# Substitutions in a nanobody designed against a Bowdeniella PqqD family protein

The target was a PqqD family protein of the HPr-rel-A system from Bowdeniella, possibly a single domain of it.

Target sequence: MDRKYSALPWASEFDGSTLWVAPLPQGPVLQLDGVAPSILQVLSESPEPLNVNELIDSLEGAGLPVPEEAHDQVRAFLESAVTYEIVAVTAAG

Starting nanobody, numbered sequentially along the chain: QVQLVESGGGLVQAGGSLRLSCAASGLLSGIKSTGWFRQAPGKEREFVAAIIDVLMIDYADSVKGRFTISRDNSKNTQYLQMNSLKPEDTAVYYCAAGRSLRPRRVSDLDYWGQGTQVTVSS

Modelled complex:
Amino acid sequence: MDRKYSALPWASEFDGSTLWVAPLPQGPVLQLDGVAPSILQVLSESPEPLNVNELIDSLEGAGLPVPEEAHDQVRAFLESAVTYEIVAVTAAG
Amino acid sequence: QVQLVESGGGLVQAGGSLRLSCAASGLLSGIKSTGWFRQAPGKEREFVAAIIDVLMIDYADSVKGRFTISRDNSKNTQYLQMNSLKPEDTAVYYCAAGRSLRPRRVSDLDYWGQGTQVTVSS
């Protein structure tokens, strides 16, 4: 099954260098590093859930290339974000 | 198959700072998270901070803003910078690592160091 991801409600704070994010209405406040803030932004702006390849294509189209050795980090981030309830996952039907 | 060795603990006055190090060695493939737990006398071991696959960092509420976790992948070493220390931070600090993508409970971690004592005097 092809997994697709979408953003759940979240709050954020940018302190000039670091993005902090928390799931709404409650949950731990997390620091997002590297490409993770851009991943969350792409998901939040997408009208439909995206699979990993569509997400990576969107990042590259925005000038944020994701080299092949970093694809596993993107996948791990998405699955961790699901467990922290800032991202939802669905199976494509 | 993974060994974790902590260093950098000690005695410090309230308001002071310490930096803990955790060197990792052995078969590191499959490790998704690394972090720190602590155990104060008479209490259970509790979560402090963790790095999840380098893109996300999770801090316990009680240390956020005072502690900073980081990693140097070239040395397989993670660090915990502890600032604005309080007597309540007195504990044995344990480095931990595992496969969990949400490493907040002791049961979520597979490997542990032997611990380093941090004592904060008032």

Every structure and every effect on binding described here was predicted by computation, and none was measured.

## Trial 1

We begin with two substitutions in the binder: methionine in place of Tyr59, in CDR2, and leucine in place of Arg102, in CDR3. Tyr59 rested against the target's Trp20. Arg102 lay against the target's Thr83 and Tyr84 and hydrogen-bonded to the Thr83 backbone.

The pair came out ahead in the prediction and became the baseline. Met59 still met Trp20, while Leu102 kept only the Tyr84 contact. Several other binder residues traded contacts, so the interface may have resettled, but neither substitution could take the credit alone.

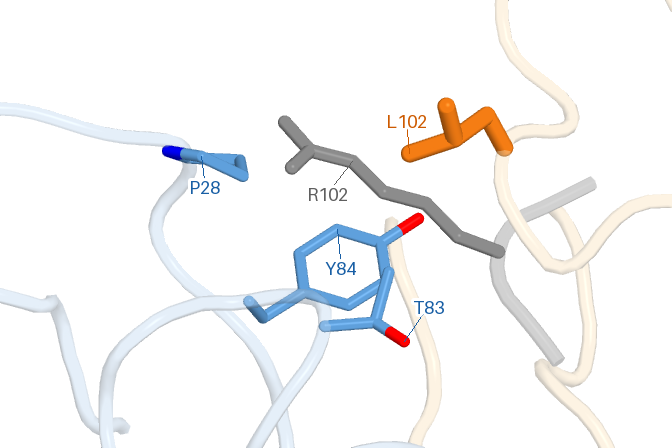
Leucine in place of Arg102 near Pro28, Thr83 and Tyr84, with the old side chain gray, the new one orange and the target's residues blue. These views use one predicted model apiece and draw its polar contacts as dashes; the discussion ignores those that don't recur across predictions.

## Trial 2

Next came leucine in place of Ile52, in CDR2, and isoleucine in place of Leu102. Both original residues leaned on the target's Tyr84.

This design ranked far worse, and the model could not place it on the target with confidence. Leucine and isoleucine differ only in where they branch, so shape may have mattered at one or both sites. The baseline stayed.

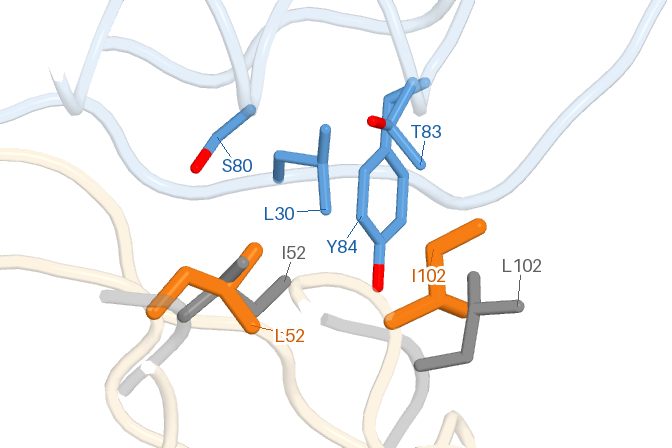
Leucine in place of Ile52 and isoleucine in place of Leu102, with the target's Leu30, Ser80, Thr83 and Tyr84.

## Trial 3

Here the binder received phenylalanine in place of Leu55, in CDR2. The leucine touched the target's Asp33, Ala36 and Phe77, and its backbone hydrogen-bonded to that of Asp33.

The variant ranked better and was carried forward. Phe55 kept all of this and also reached the target's Gly34, Val35 and Gln73, while the binder's Val54 settled against Ala76 and Phe77. The broad ring probably filled the space between the target's loop and helices more completely.

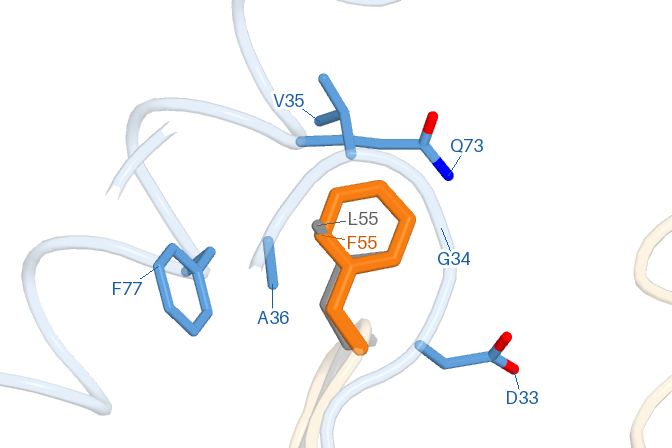
Phenylalanine in place of Leu55, with the target's Asp33 through Ala36, Gln73 and Phe77.

## Trial 4

This trial put isoleucine in place of Val54 and leucine in place of Phe55. The valine sat against the target's Gln73, Ala76 and Phe77, and the phenylalanine spanned Asp33 through Ala36, Gln73 and Phe77.

The pair came out behind in the prediction and was dropped. Ile54 touched only Gln73. Leu55 kept the backbone bond but nestled against just Ala36 and Phe77. Thinner packing was the likely cost, though this trial could not divide it between the two.

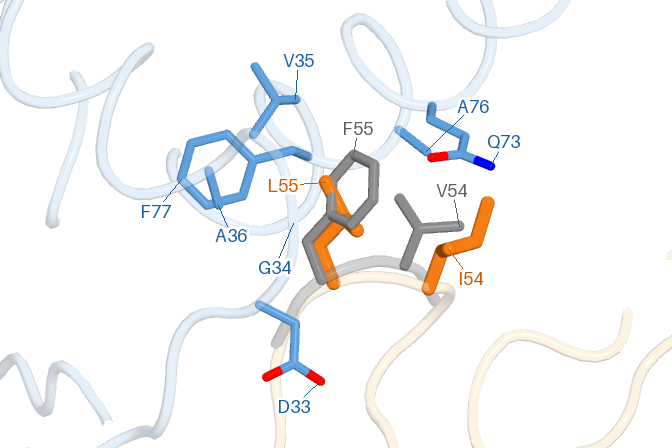
Isoleucine in place of Val54 and leucine in place of Phe55, with the target's Asp33 through Ala36, Gln73, Ala76 and Phe77.

## Trial 5

Over in CDR3, the substitution was isoleucine in place of Leu101. That leucine lay on the target's helix at Ser80 and Thr83, with a backbone hydrogen bond to Tyr84.

The result ranked far worse, leaving the baseline unchanged. Ile101 kept those contacts and even packed against Tyr84, and the binder's Asp53 gained a hydrogen bond to Ser80. But the binder's Val54 came away from Ala76 and Phe77. Branching close to the backbone may have shifted how the nanobody sat on the helix.

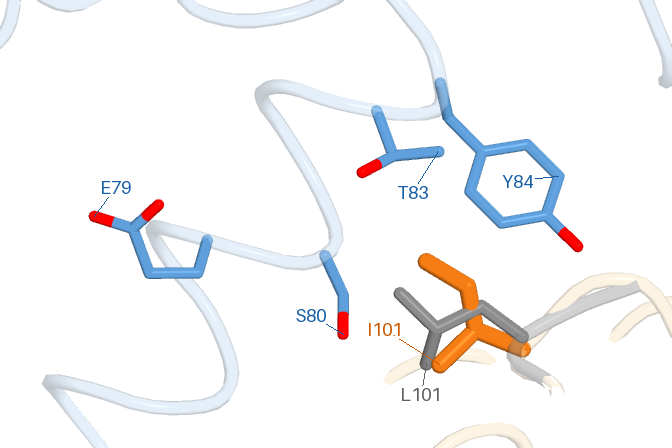
Isoleucine in place of Leu101, with the target's Glu79, Ser80, Thr83 and Tyr84.

## Trial 6

Then came arginine in place of Leu102, whose only partner was the target's Tyr84.

The ranking was essentially unchanged, and the baseline kept its leucine. Arg102 touched Tyr84 and restored the hydrogen bond to the Thr83 backbone. An exposed bond has to compete with water, which might explain why it brought no clear gain.

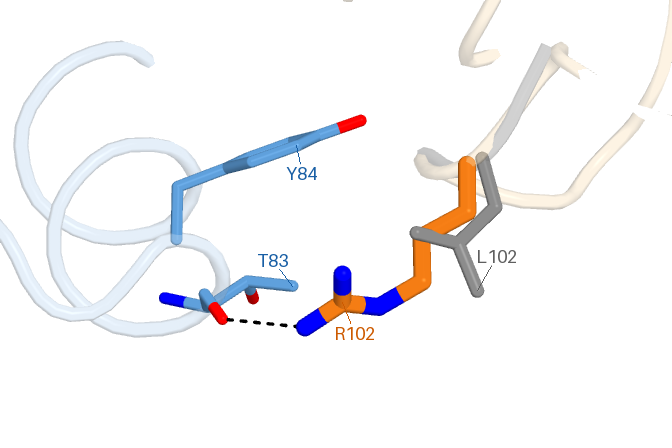
Arginine in place of Leu102, with the target's Thr83 and Tyr84.

## Trial 7

One step further along CDR3, we had valine in place of Pro103. The proline only grazed the target's Tyr84.

This variant came out ahead in the prediction and became the baseline. Val103 hardly reached Tyr84 either, so direct contact did not explain the gain. However, the binder's Met56 now also packed against the target's Leu32 and Ala81. Removing proline's backbone constraint may have let the loops seat better.

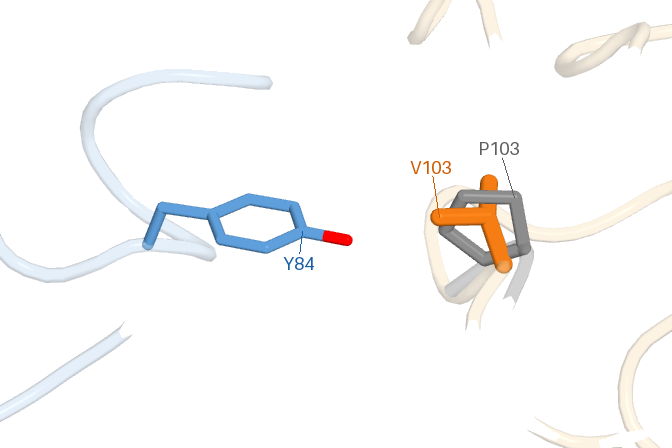
Valine in place of Pro103, with the target's Tyr84.

## Trial 8

The same site now took tyrosine in place of Val103, which sat at the fringe of the interface, just brushing the target's Tyr84.

Tyrosine ranked far worse and gave no reliable bound arrangement, so valine stayed. A site that accepted proline and valine perhaps lacked room for a large ring, though there were no dependable contacts to confirm it.

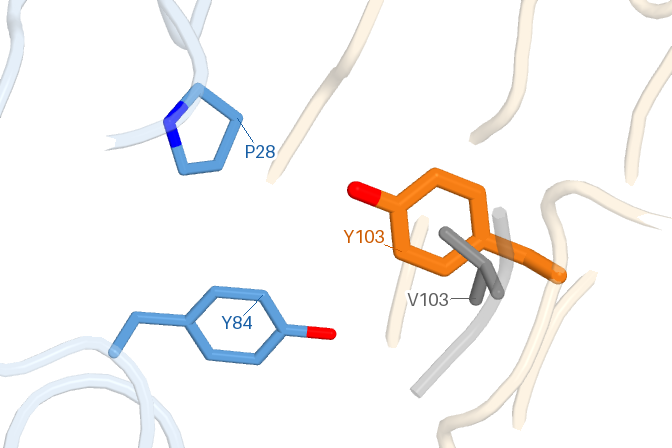
Tyrosine in place of Val103, with the target's Pro28 and Tyr84.

## Trial 9

This trial combined valine in place of Asp53, in CDR2, with alanine in place of Leu102. The aspartate skimmed the target's Ala76 and Ser80, and the leucine by now had only a faint contact with Tyr84.

Together they fell far behind in the prediction and were discarded. Ala102 remained marginal. Val53 packed against Ala76, while its neighbor Val54 lost both Ala76 and Phe77. One valine may have displaced the other, although this trial alone could not assign blame.

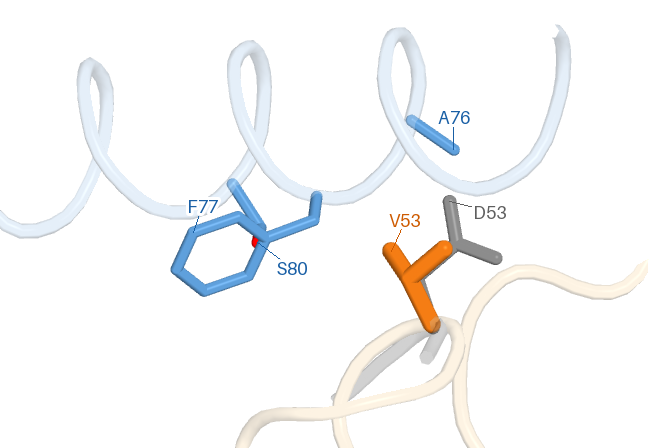
Valine in place of Asp53, with the target's Ala76, Phe77 and Ser80.

## Trial 10

Next was glycine in place of Asp53, removing the side chain that lightly met the target's Ala76 and Ser80.

The design ranked about level with the baseline and was not adopted. Gly53 just brushed Ser80. The target's Glu79 gained a salt bridge with the binder's Lys32 and a contact with the binder's Leu101. Either the aspartate contributed little, or these additions offset its loss.

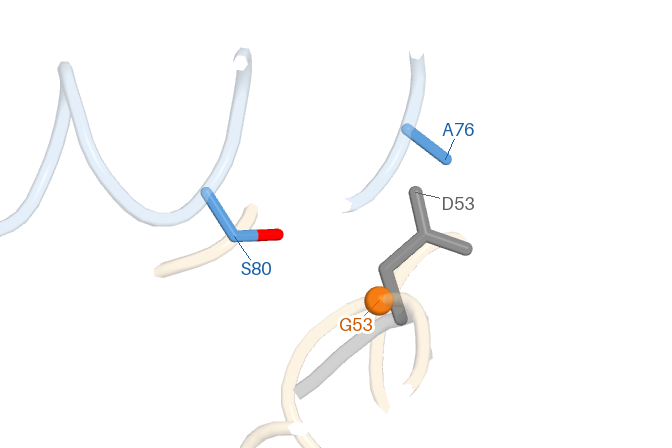
Glycine in place of Asp53, with the target's Ala76 and Ser80.

## Trial 11

Here we had arginine in place of Ile52, the CDR2 residue that pressed against the target's Tyr84.

It ranked far worse, with no trustworthy placement on the target, and the baseline stood. A long, charged side chain probably fitted poorly in this nonpolar contact. The poor showing of the pair containing Leu52 was also consistent with a site that needed isoleucine's shape.

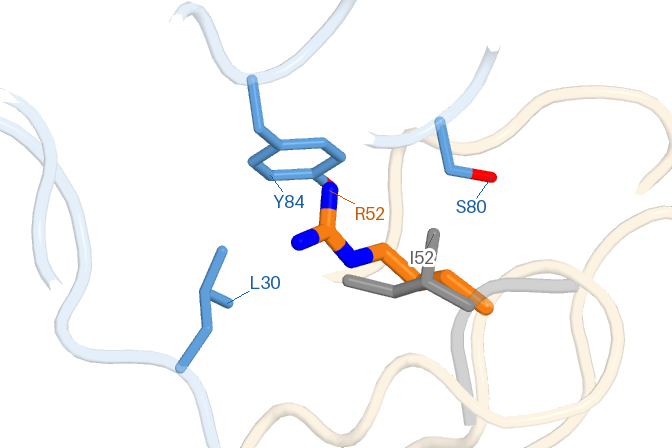
Arginine in place of Ile52, laid onto the earlier design's pose, with the target's Leu30, Ser80 and Tyr84.

## Trial 12

This pair was tyrosine in place of Ile57, in CDR2, and serine in place of Leu101. Ile57 lay against the target's strand at Gln31, joined to it by a backbone hydrogen bond. Leu101 covered the target's Ser80 and Thr83.

The design came out behind in the prediction and was set aside. Both residues kept their backbone bonds, and new hydrogen bonds ran from Tyr57 to the target's Asp33, and from Ser101 and the binder's Asp53 to Ser80. Yet Ser101 no longer covered Thr83, the binder's Val54 left Ala76 and Phe77, and its Met56 left Ala81. The polar gains apparently did not repay the lost packing, whichever substitution was responsible.

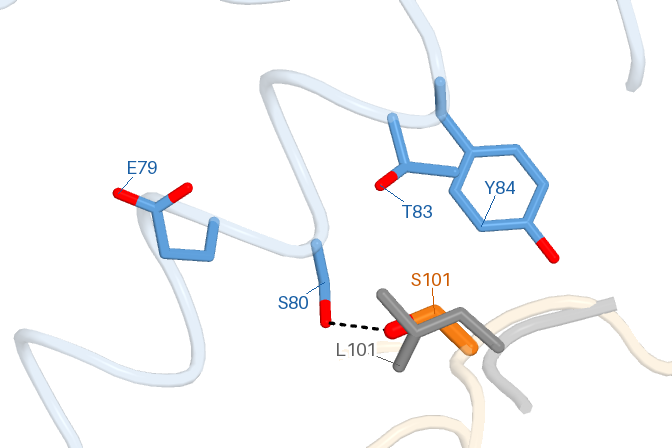
Serine in place of Leu101, with the target's Glu79, Ser80, Thr83 and Tyr84.

## Trial 13

Now came tyrosine in place of Leu101, again changing the residue over the target's Ser80 and Thr83.

The variant ranked worse, so leucine remained. Tyr101 kept the existing contacts and extended to the target's Glu79, but the binder's Val54 again lost Ala76 and Phe77, and its Met56 lost Ala81. Every design that replaced Leu101 loosened Val54, suggesting that leucine's shape let both loops sit on the helix at once.

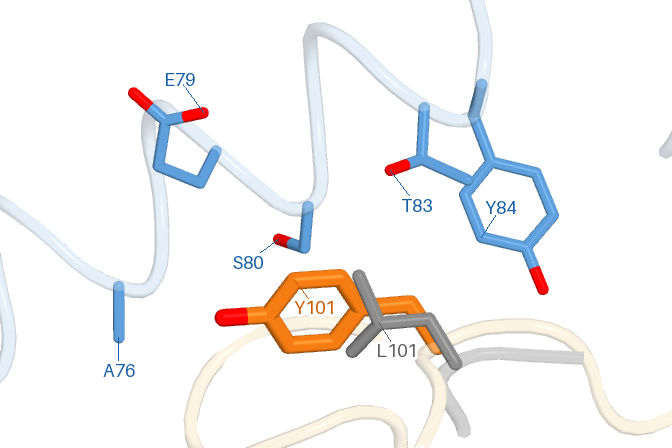
Tyrosine in place of Leu101, with the target's Ala76, Glu79, Ser80, Thr83 and Tyr84.

## Trial 14

This time leucine in place of Phe55 was tested alone. The ring lay against the target's Asp33 through Ala36, Gln73 and Phe77.

Leucine came out behind in the prediction, and phenylalanine stayed. The backbone bond to Asp33 survived, but contacts with Gly34, Val35 and Gln73 disappeared, and the binder's Met56 lost the target's Leu32. This supported the idea that the ring's coverage mattered. It also meant that trial 4 was no clear evidence against Ile54.

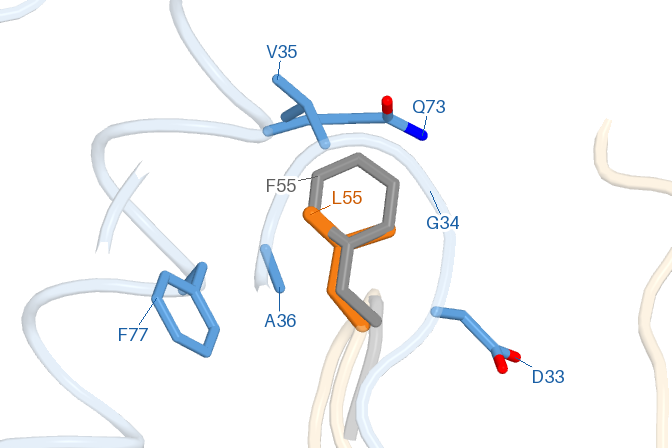
Leucine in place of Phe55, with the target's Asp33 through Ala36, Gln73 and Phe77.

## Trial 15

We then had alanine in place of Leu102 by itself, at a position that scarcely reached the target's Tyr84.

The prediction showed little difference, and the baseline was retained. Ala102 was just as peripheral, and the binder's Met56 lost the target's Leu32 without evident cost. Since alanine was tolerated, Val53 became the likelier cause of the large drop in trial 9.

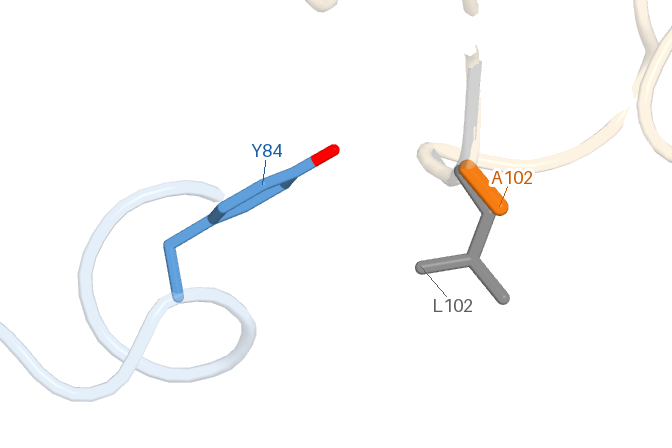
Alanine in place of Leu102, with the target's Tyr84.

## Trial 16

Back in CDR2, the substitution was asparagine in place of Val54, which sat on the target's Gln73, Ala76 and Phe77.

This one ranked far worse and was not kept. Asn54 found no stable contact, while the binder's Phe55 lost its packing on Asp33 and its Met56 lost Ala81. A polar amide was probably a poor partner for the nonpolar surface of Ala76 and Phe77.

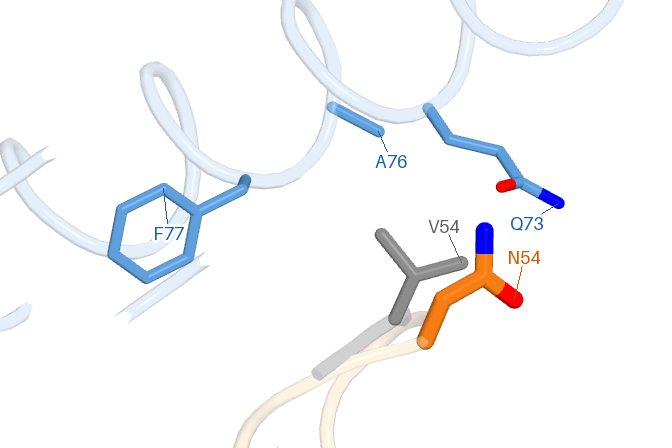
Asparagine in place of Val54, with the target's Gln73, Ala76 and Phe77.

## Trial 17

This trial put tyrosine in place of Met59 and arginine in place of Leu102, restoring two starting residues. The methionine touched the target's Trp20, and the leucine only glanced off Tyr84.

The pair ranked better and became the baseline. Tyr59 packed against Trp20, and Arg102 hydrogen-bonded to the target's Thr83 backbone. Aromatic packing may have helped, but tyrosine was not tested alone, and arginine had been neutral in an earlier baseline. The opposite pair had helped in trial 1, so the effect seemed to depend on the substitutions made since, in a way the contacts did not explain.

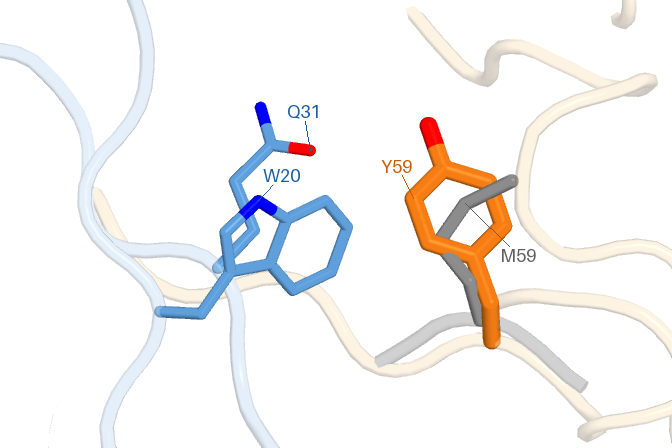
Tyrosine in place of Met59, with the target's Trp20 and Gln31.

## The resulting design and the target's preferences

The best design overall came from trial 17. It ranked far better than the start and had a confidently predicted interface, yet differed only by phenylalanine in place of Leu55 and valine in place of Pro103.

Final sequence: QVQLVESGGGLVQAGGSLRLSCAASGLLSGIKSTGWFRQAPGKEREFVAAIIDVFMIDYADSVKGRFTISRDNSKNTQYLQMNSLKPEDTAVYYCAAGRSLRVRRVSDLDYWGQGTQVTVSS

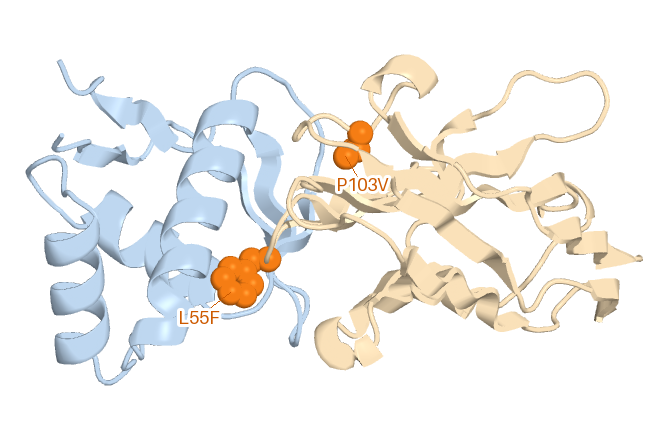
The whole final complex, with the target pale blue, the binder pale orange and the side chains that differ from the start as orange spheres.

So what did this target want? The predictions favored an interface carried mainly by CDR2, with backbone hydrogen bonds from the binder's residues 55 and 57 to the target's Asp33 and Gln31. Around those, they favored isoleucine at 52 against the target's Tyr84, a compact nonpolar valine at 54 against Ala76 and Phe77, and phenylalanine at 55 between loop and helices. The binder's Met56 lay among the target's Leu30, Leu32, Phe77, Ser80, Ala81 and Tyr84, and its Asp58 touched Leu30, though neither was varied.

In CDR3, the predictions favored leucine at 101 over the target's Ser80 and Thr83, and valine at 103. Position 102 accepted leucine, alanine or arginine, and in the final setting Arg102 paired with Tyr59 was preferred.

The predictions argued against arginine at 52, asparagine at 54, shrinking 55 to leucine, isoleucine or tyrosine at 101, tyrosine at 103, and probably valine at 53. Above all, they disfavored designs that gained a local contact or hydrogen bond while loosening CDR2's packing on the target's helix.